Nanobody mutations against a Streptomyces addiction module component

The nanobody covers a mostly helical surface of its target, an addiction module component from Streptomyces. Leucines and alanines form a nonpolar patch there, among many acidic side chains and a few arginines.

Target sequence: MLDRQAEPSHDEEHRMSTDPVGRFLTALDPEHREAIGARPRQEQERLAAAWERELEADDELDTLDELSPPAAEAEAARRVLNRETD

Starting nanobody: QWQLVESGGGLVQAGGSLRLSCTASGFTVDIAIMGWYRQTAGNEREWVAYILKSGTTLYADSVKGRFTISRDNAKNTVYLQMNSLKPEDTAVYYCAAATKEGGISHLYWGQGTPVTVSS

Co-folded model of the target and the binder:
């Protein structure tokens, strides 16, 4: 918080977009983003790690990523959240 | 040879409905991600809906709640049910199929079916 220059927002959004938690939250629809974003950071990190594993391990998501990276990321996020309802 | 043939386009008044069909040959639709895209004059194609191999469906925000993609494996056909149509939905609609084998993506397109929504 040292330095809130004119507007590093593009760079911050880019870095947040490459940060796993930030990318995961961006992949959620607004309602889930709000709900998950309100949870403890450690829980957000655990879910983001599970999300990254889902994206990396699934051939169908690889195919979808070639068509639409946002759609692949959203579907992976949905799968992770569905597993949390046990 | 893989082919996709769309049908069902036409002229409809705003608020109306149309059902588009896409019949595949050369492959079965359940081995691919199937989808619909649309294109207006002077613009790039934009995705509308996907149906994954599992049957999971995804929609673009602009059509969510109004459009439904479905698949009939017995007829080797994918459908796009379009309800509550708006003039902004006027476009040429394309069926697409995507697979990935050995890390290489394969993408196939139909010829397109025009849809015009009049006010």
């Amino acid at each position: 918080m040292l330095d809130r220059q004119a507007e590093p927002s593009h760079d911050e959004e880019h870095r947040m977009s490459t940060d796993p938690v930030g990318r995961f939250l961006t992949a959620l629809d607004p309602e889930h983003r709000e709900a998950i974003g309100a949870r403890p950071r450690q829980e957000q990190e655990r879910l983001a790690a599970a999300w990254e594993r889902e994206l990396e391990a699934d051939d169908e998501l690889d195919t979808l990523d070639e068509l639409s990276p946002p759609a692949a990321e959203a579907e992976a996020a949905r799968r992770v959240l569905n597993r949390e309802t046990d | 040879q893989w082919q996709l043939v769309e049908s069902g386009g036409g002229l409809v008044q705003a608020g109306g409905s149309l059902r588009l069909s896409c019949t595949a040959s050369g492959f079965t639709v359940d081995i691919a991600i199937m989808g619909w895209y649309r294109q207006t004059a002077g613009n790039e194609r934009e995705w509308v809906a996907y149906i994954l191999k599992s049957g999971t469906t995804l929609y673009a925000d602009s059509v969510k709640g109004r459009f439904t993609i479905s698949r009939d494996n017995a007829k080797n056909t994918v459908y796009l049910q379009m309800n509550s149509l708006k003039p902004e939905d006027t476009a040429v609609y394309y069926c697409a199929a995507a697979t990935k084998e050995g890390g290489i993506s394969h993408l196939y397109w139909g010829q397109g079916t025009p849809v015009t929504v009049s006010s």

Numbering is sequential along each chain, with no antibody scheme. All structures and outcomes here are computed, and none has been checked by experiment.

At the start, the binder's Ile33, Tyr50, Leu52, Ala98 and Leu107 gather around target Leu64 and Leu67, while its Lys53 and Lys100 meet target Glu60 and Asp62. Each candidate is made from the working design, the best so far, and compared with it.

1. Y50T with K100T is predicted to be harmful. Binder Tyr50, in CDR2, lies across target Leu64, Leu67, Ser68 and Ala71, and Lys100, in CDR3, rests on target Asp62. The mutant cannot be placed reliably, so its contacts are unknown. Losing the ring, the positive charge or both could be responsible.

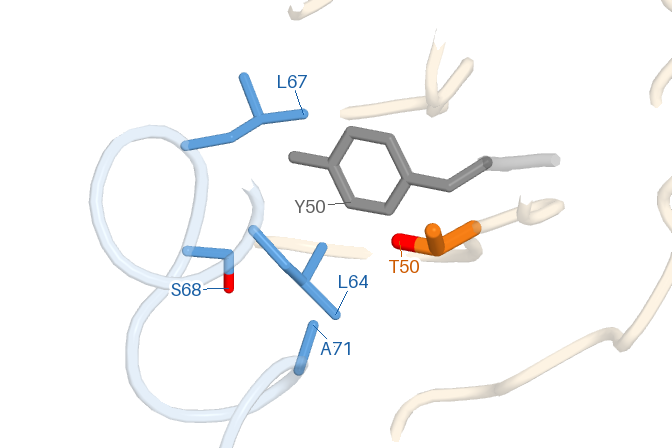
Y50T near target Leu64, Leu67, Ser68 and Ala71, with the old side chain gray, the new one orange and target residues blue. The close-ups each come from a single predicted structure, whose polar contacts are dashed; the description keeps to bonds found in a majority of the models.

2. K100Y alone leaves computed binding about level. Lysine touches only target Asp62, whereas tyrosine also reaches Asp59 and Thr63. The broader contact may offset the loss of a charge suited to this acidic edge. The starting sequence remains the working design.

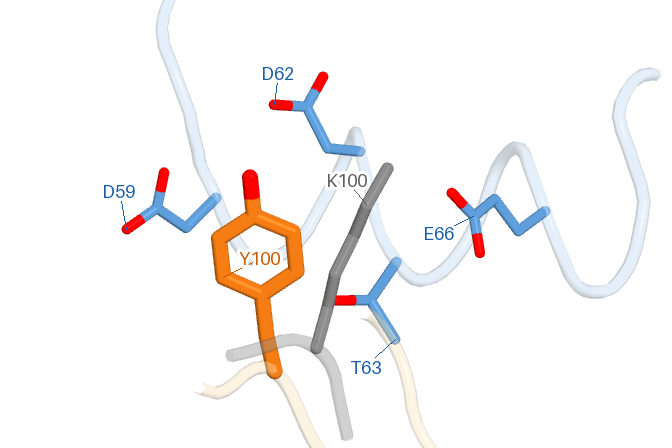
K100Y beside target Asp59, Asp62, Thr63 and Glu66.

3. With A98G, in CDR3, predicted binding is stronger. Alanine presses against target Leu67, while glycine only grazes Leu67 and Thr63, and binder Leu107 gains contact with target Glu66. Removing the methyl group may let the loop settle more comfortably against the helix. Gly98 is carried forward.

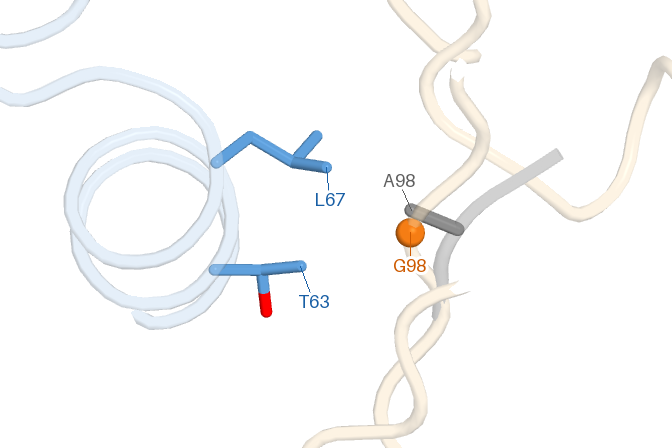
A98G with target Thr63 and Leu67.

4. L58V and L107Y together make computed binding go up. In CDR2, the shorter valine keeps contact with target Glu75 but gives up Ala71. In CDR3, tyrosine covers target Glu66 and Leu67, as leucine does. These contacts do not explain the gain or show which mutation supplies it. Both enter the working design.

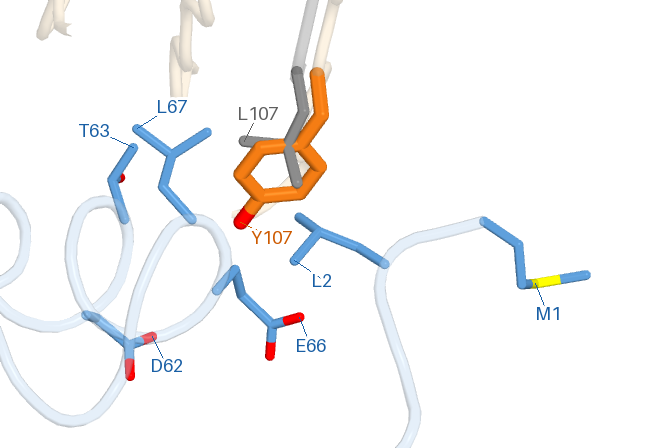
L107Y amid target residues including Asp62, Thr63, Glu66 and Leu67.

5. T56E is predicted to be harmless, with no real gain. The CDR2 threonine hardly reaches target Glu75 and Arg78. Glutamate forms salt bridges with target Arg78 and Arg79 but also approaches the negative Glu75, so attraction and repulsion may cancel. The mutation is not kept.

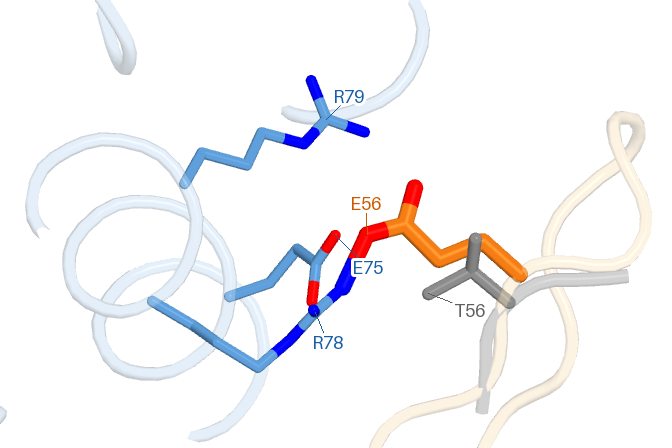
T56E near target Glu75, Arg78 and Arg79.

6. Pairing Y50F with Y107I leaves predicted binding essentially unchanged. Phenylalanine preserves the contacts with target Leu64, Leu67, Ser68 and Ala71, and isoleucine those with target Glu66 and Leu67. This suggests that the hydroxyl of binder Tyr50 is dispensable. The working design stays as it is.

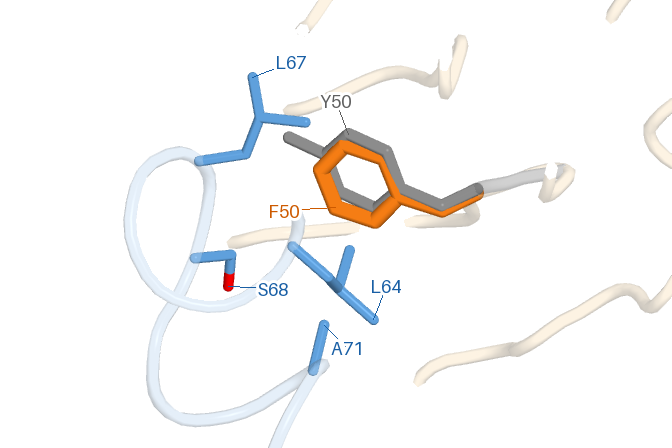
Y50F against target Leu64, Leu67, Ser68 and Ala71.

7. Y50S plus G98H sends computed binding sharply down. Serine retains only a faint touch on target Leu67, while histidine hydrogen-bonds to target Thr63. The nanobody shifts: its Ile33 leaves target Leu64 and Leu67, and its framework Tyr37 and Trp47 move onto Leu67. Removing bulk at one site and adding it at another probably spoils the fit. Both are discarded.

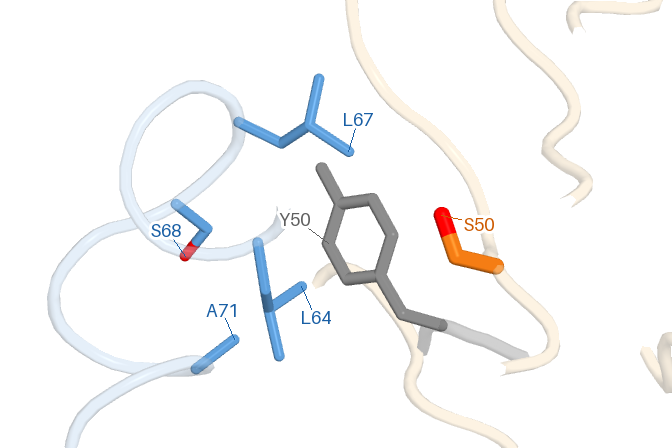
Y50S with target Leu64, Leu67, Ser68 and Ala71.

8. Predicted binding is weaker with L52F and Y107N. In CDR2, phenylalanine keeps target Glu60 and Leu64 but trades Glu75 for Leu61. Asparagine keeps target Leu67 and loses Glu66. Binder Asp61 also comes near the like-charged target Asp29. Altered packing or repulsion could account for the decline, and neither mutation is kept.

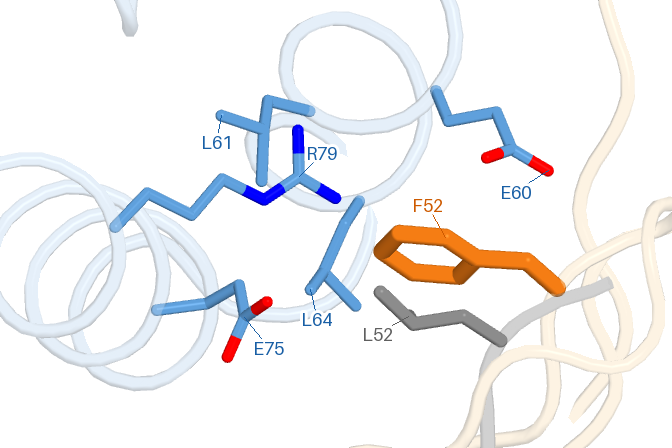
L52F among target Glu60, Leu61, Leu64, Glu75 and Arg79.

9. The combination of Y50L and L52R is predicted to be very harmful. Both original side chains touch target Leu64, and no dependable binding position emerges for the mutant. Plausibly, leucine cannot replace the broad ring, or arginine is costly to bury beside a nonpolar patch despite the nearby acids. The candidate is dropped.

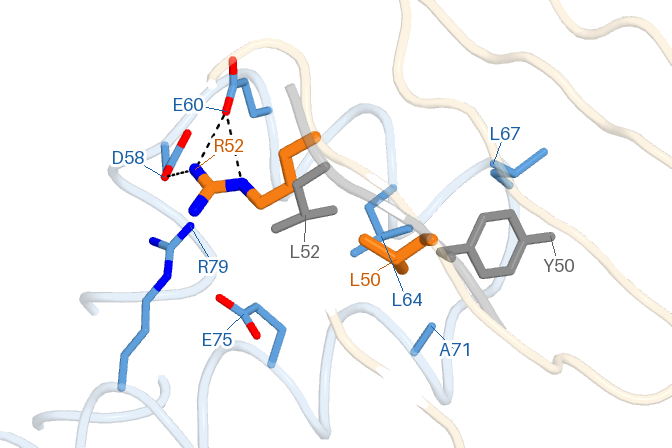
L52R and Y50L with target residues including Glu60, Leu64, Leu67, Ala71 and Glu75.

10. Computed binding goes up with T56S, S105N and Y107R. Serine turns a marginal contact with target Arg78 into a hydrogen bond. In CDR3, Ser105 has no steady partner, but asparagine hydrogen-bonds to target Asp62 and Thr63 and rests on Glu66. Arginine keeps tyrosine's contacts with target Glu66 and Leu67 and adds a hydrogen bond to the Glu66 backbone. The added polar contacts probably help, though their shares cannot be separated. All three mutations are carried forward.

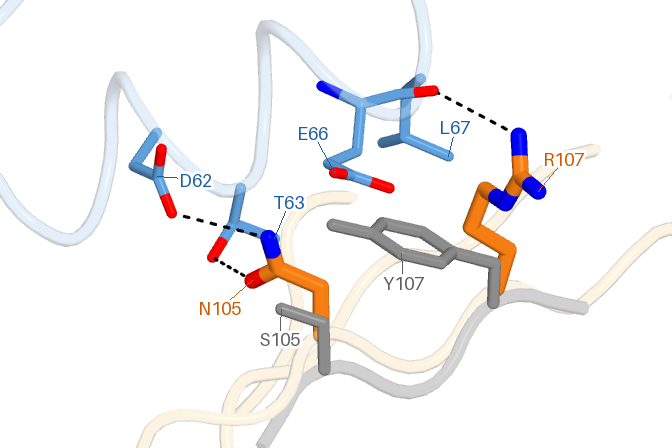
Y107R and S105N beside target Asp62, Thr63, Glu66 and Leu67.

11. Y50F with T99V is predicted to be neutral. The ring again covers the same target patch, and CDR3 position 99 only brushes target Thr63 with either side chain. Binder Tyr37 gains a hydrogen bond to the backbone of target Leu67, without evident net benefit. The working design is unchanged.

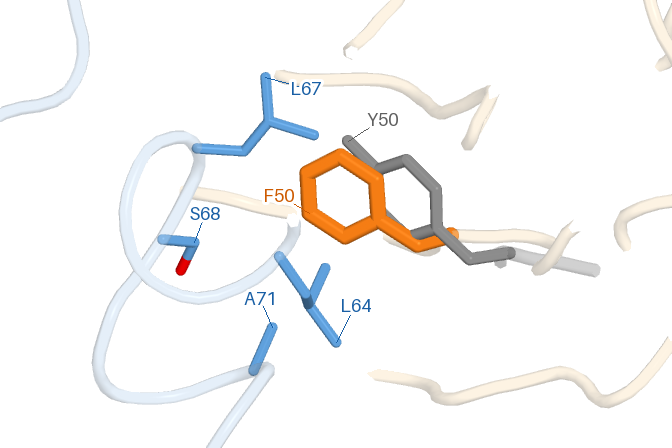
Y50F beside target Leu64, Leu67, Ser68 and Ala71.

12. L52Y and K100S make predicted binding far weaker. In the working design, binder Leu52 touches target Glu60 and Glu75, and binder Lys100 now forms salt bridges with target Asp59 and Asp62. The mutant's placement is too uncertain to assign contacts. Tyrosine may crowd its site, and serine cannot supply those salt bridges. Both are set aside.

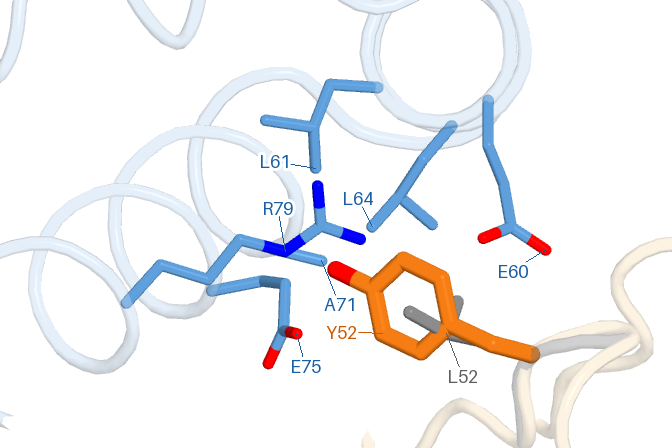
L52Y laid onto the earlier design's pose, near target residues including Glu60, Leu64 and Glu75.

13. With K53N and N105Y, computed binding goes down. In CDR2, Asn53 keeps the backbone hydrogen bond to target Glu60 but loses lysine's packing there. Binder Tyr105 lies on target Asp62, Thr63 and Glu66 without asparagine's hydrogen bonds. Binder Ser56 loses its bond to target Arg78, and binder Lys100 its salt bridge to target Asp62. These losses seem to outweigh new bonds from binder Ser54 to target Glu60. Neither mutation is adopted.

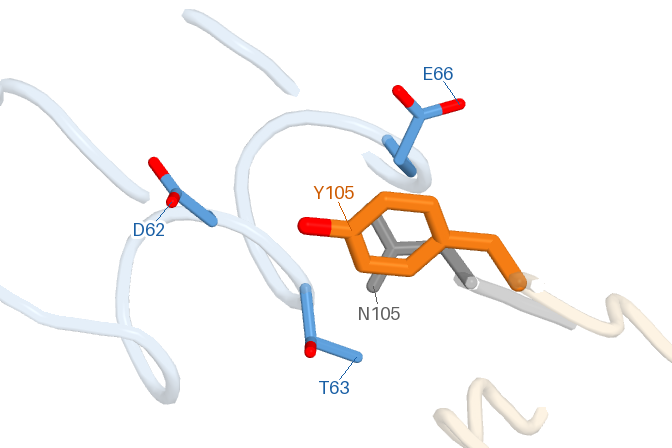
N105Y with target Asp62, Thr63 and Glu66.

14. G98N on its own is predicted to be very harmful. Asparagine sits against target Leu67, which glycine scarcely meets. Farther away, binder Trp47 gains a hydrogen bond to target Ser68 but leaves Pro70 and Ala74, and binder Lys64 loses a salt bridge with target Asp29. A side chain here appears to act as a wedge, consistent with the alanine and histidine results. Glycine stays.

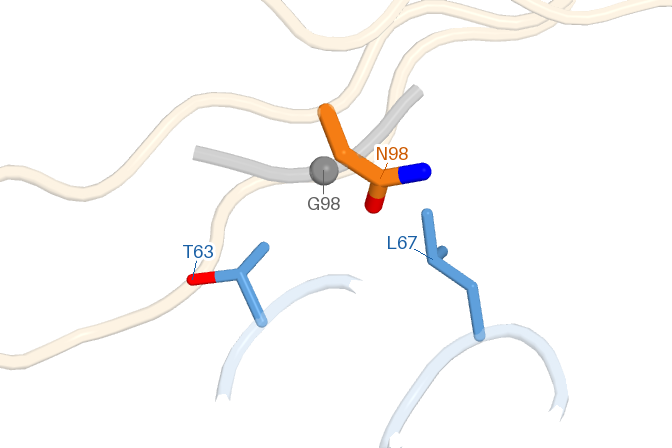
G98N next to target Thr63 and Leu67.

15. A97I with R107L is predicted to be helpful. CDR3 position 97 only skims target Leu67 before and after. Leucine gives up arginine's hydrogen bond but still covers target Glu66 and Leu67. Binder Ser54 gains hydrogen bonds to target Glu60, while binder Ser56 loses its bond to target Arg78. The local contacts offer no clear explanation, so a small change in seating may be involved. Both mutations join the working design.

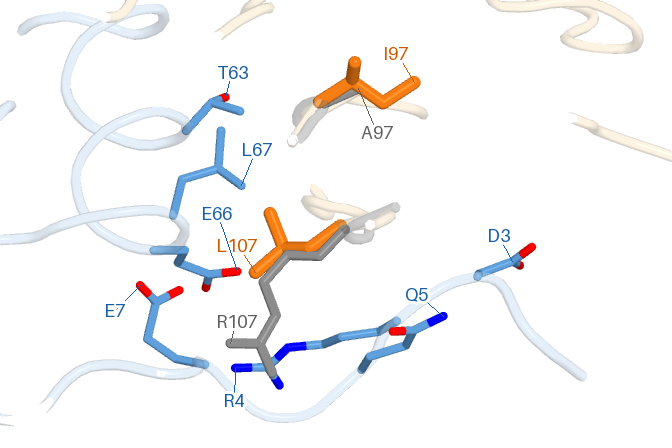
R107L and A97I, with the old binder laid onto the new pose, near target residues including Thr63, Glu66 and Leu67.

16. Y50M and Y108D give weaker predicted binding. Methionine reaches only target Leu64, losing Leu67, Ser68 and Ala71, and binder Ser54 loses its bonds to target Glu60. CDR3 position 108 has no stable target contact in either form. The missing ring is the likelier cause, though an indirect effect of aspartate remains possible. Neither is kept.

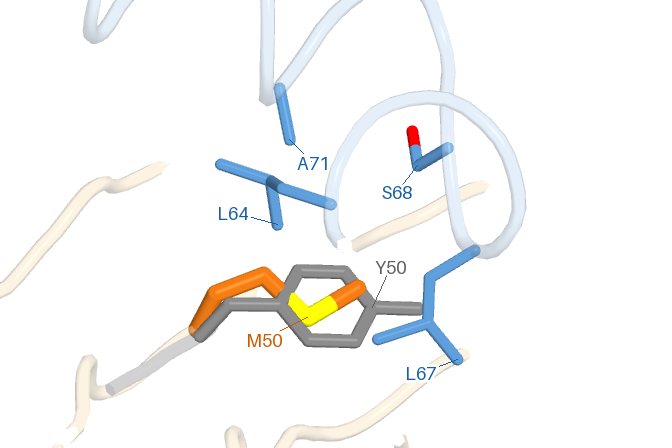
Y50M near target Leu64, Leu67, Ser68 and Ala71.

The best design overall is candidate 15, with far stronger predicted binding than the start and a moderately confident modelled interface. It carries T56S, L58V, A97I, A98G and S105N, and position 107 is leucine again.

Final sequence: QWQLVESGGGLVQAGGSLRLSCTASGFTVDIAIMGWYRQTAGNEREWVAYILKSGSTVYADSVKGRFTISRDNAKNTVYLQMNSLKPEDTAVYYCAIGTKEGGINHLYWGQGTPVTVSS

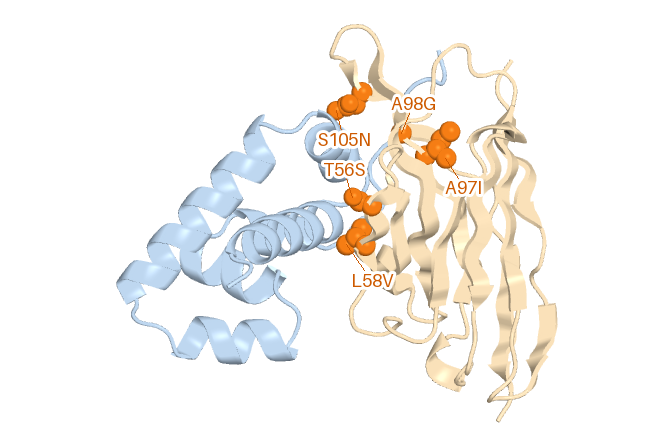
The final complex, with the target pale blue, the binder pale orange and side chains that differ from the start as orange spheres.

For this target, the predictions favor a nonpolar center with a polar rim. Binder Ile33 and an aromatic ring at position 50, tyrosine or phenylalanine, cover target Leu64 and Leu67, while binder Trp47 covers target Pro70, Ala71 and Ala74. Glycine is preferred at binder position 98, the clearest lesson from single mutations. Position 107 accepts varied side chains that span target Glu66 and Leu67.

At the rim, the favored design offers hydrogen bonds from binder Asn105 to target Asp62 and Thr63, and from binder Ser54 and the Lys53 backbone to target Glu60. Binder Lys100 pairs with target Asp62, although tyrosine does about as well in the starting design.

The predictions argue against bulk at binder position 98. With less certainty, because the mutations come in pairs, they also disfavor nonaromatic residues at 50, side chains larger than leucine at 52, and short polar residues at 100.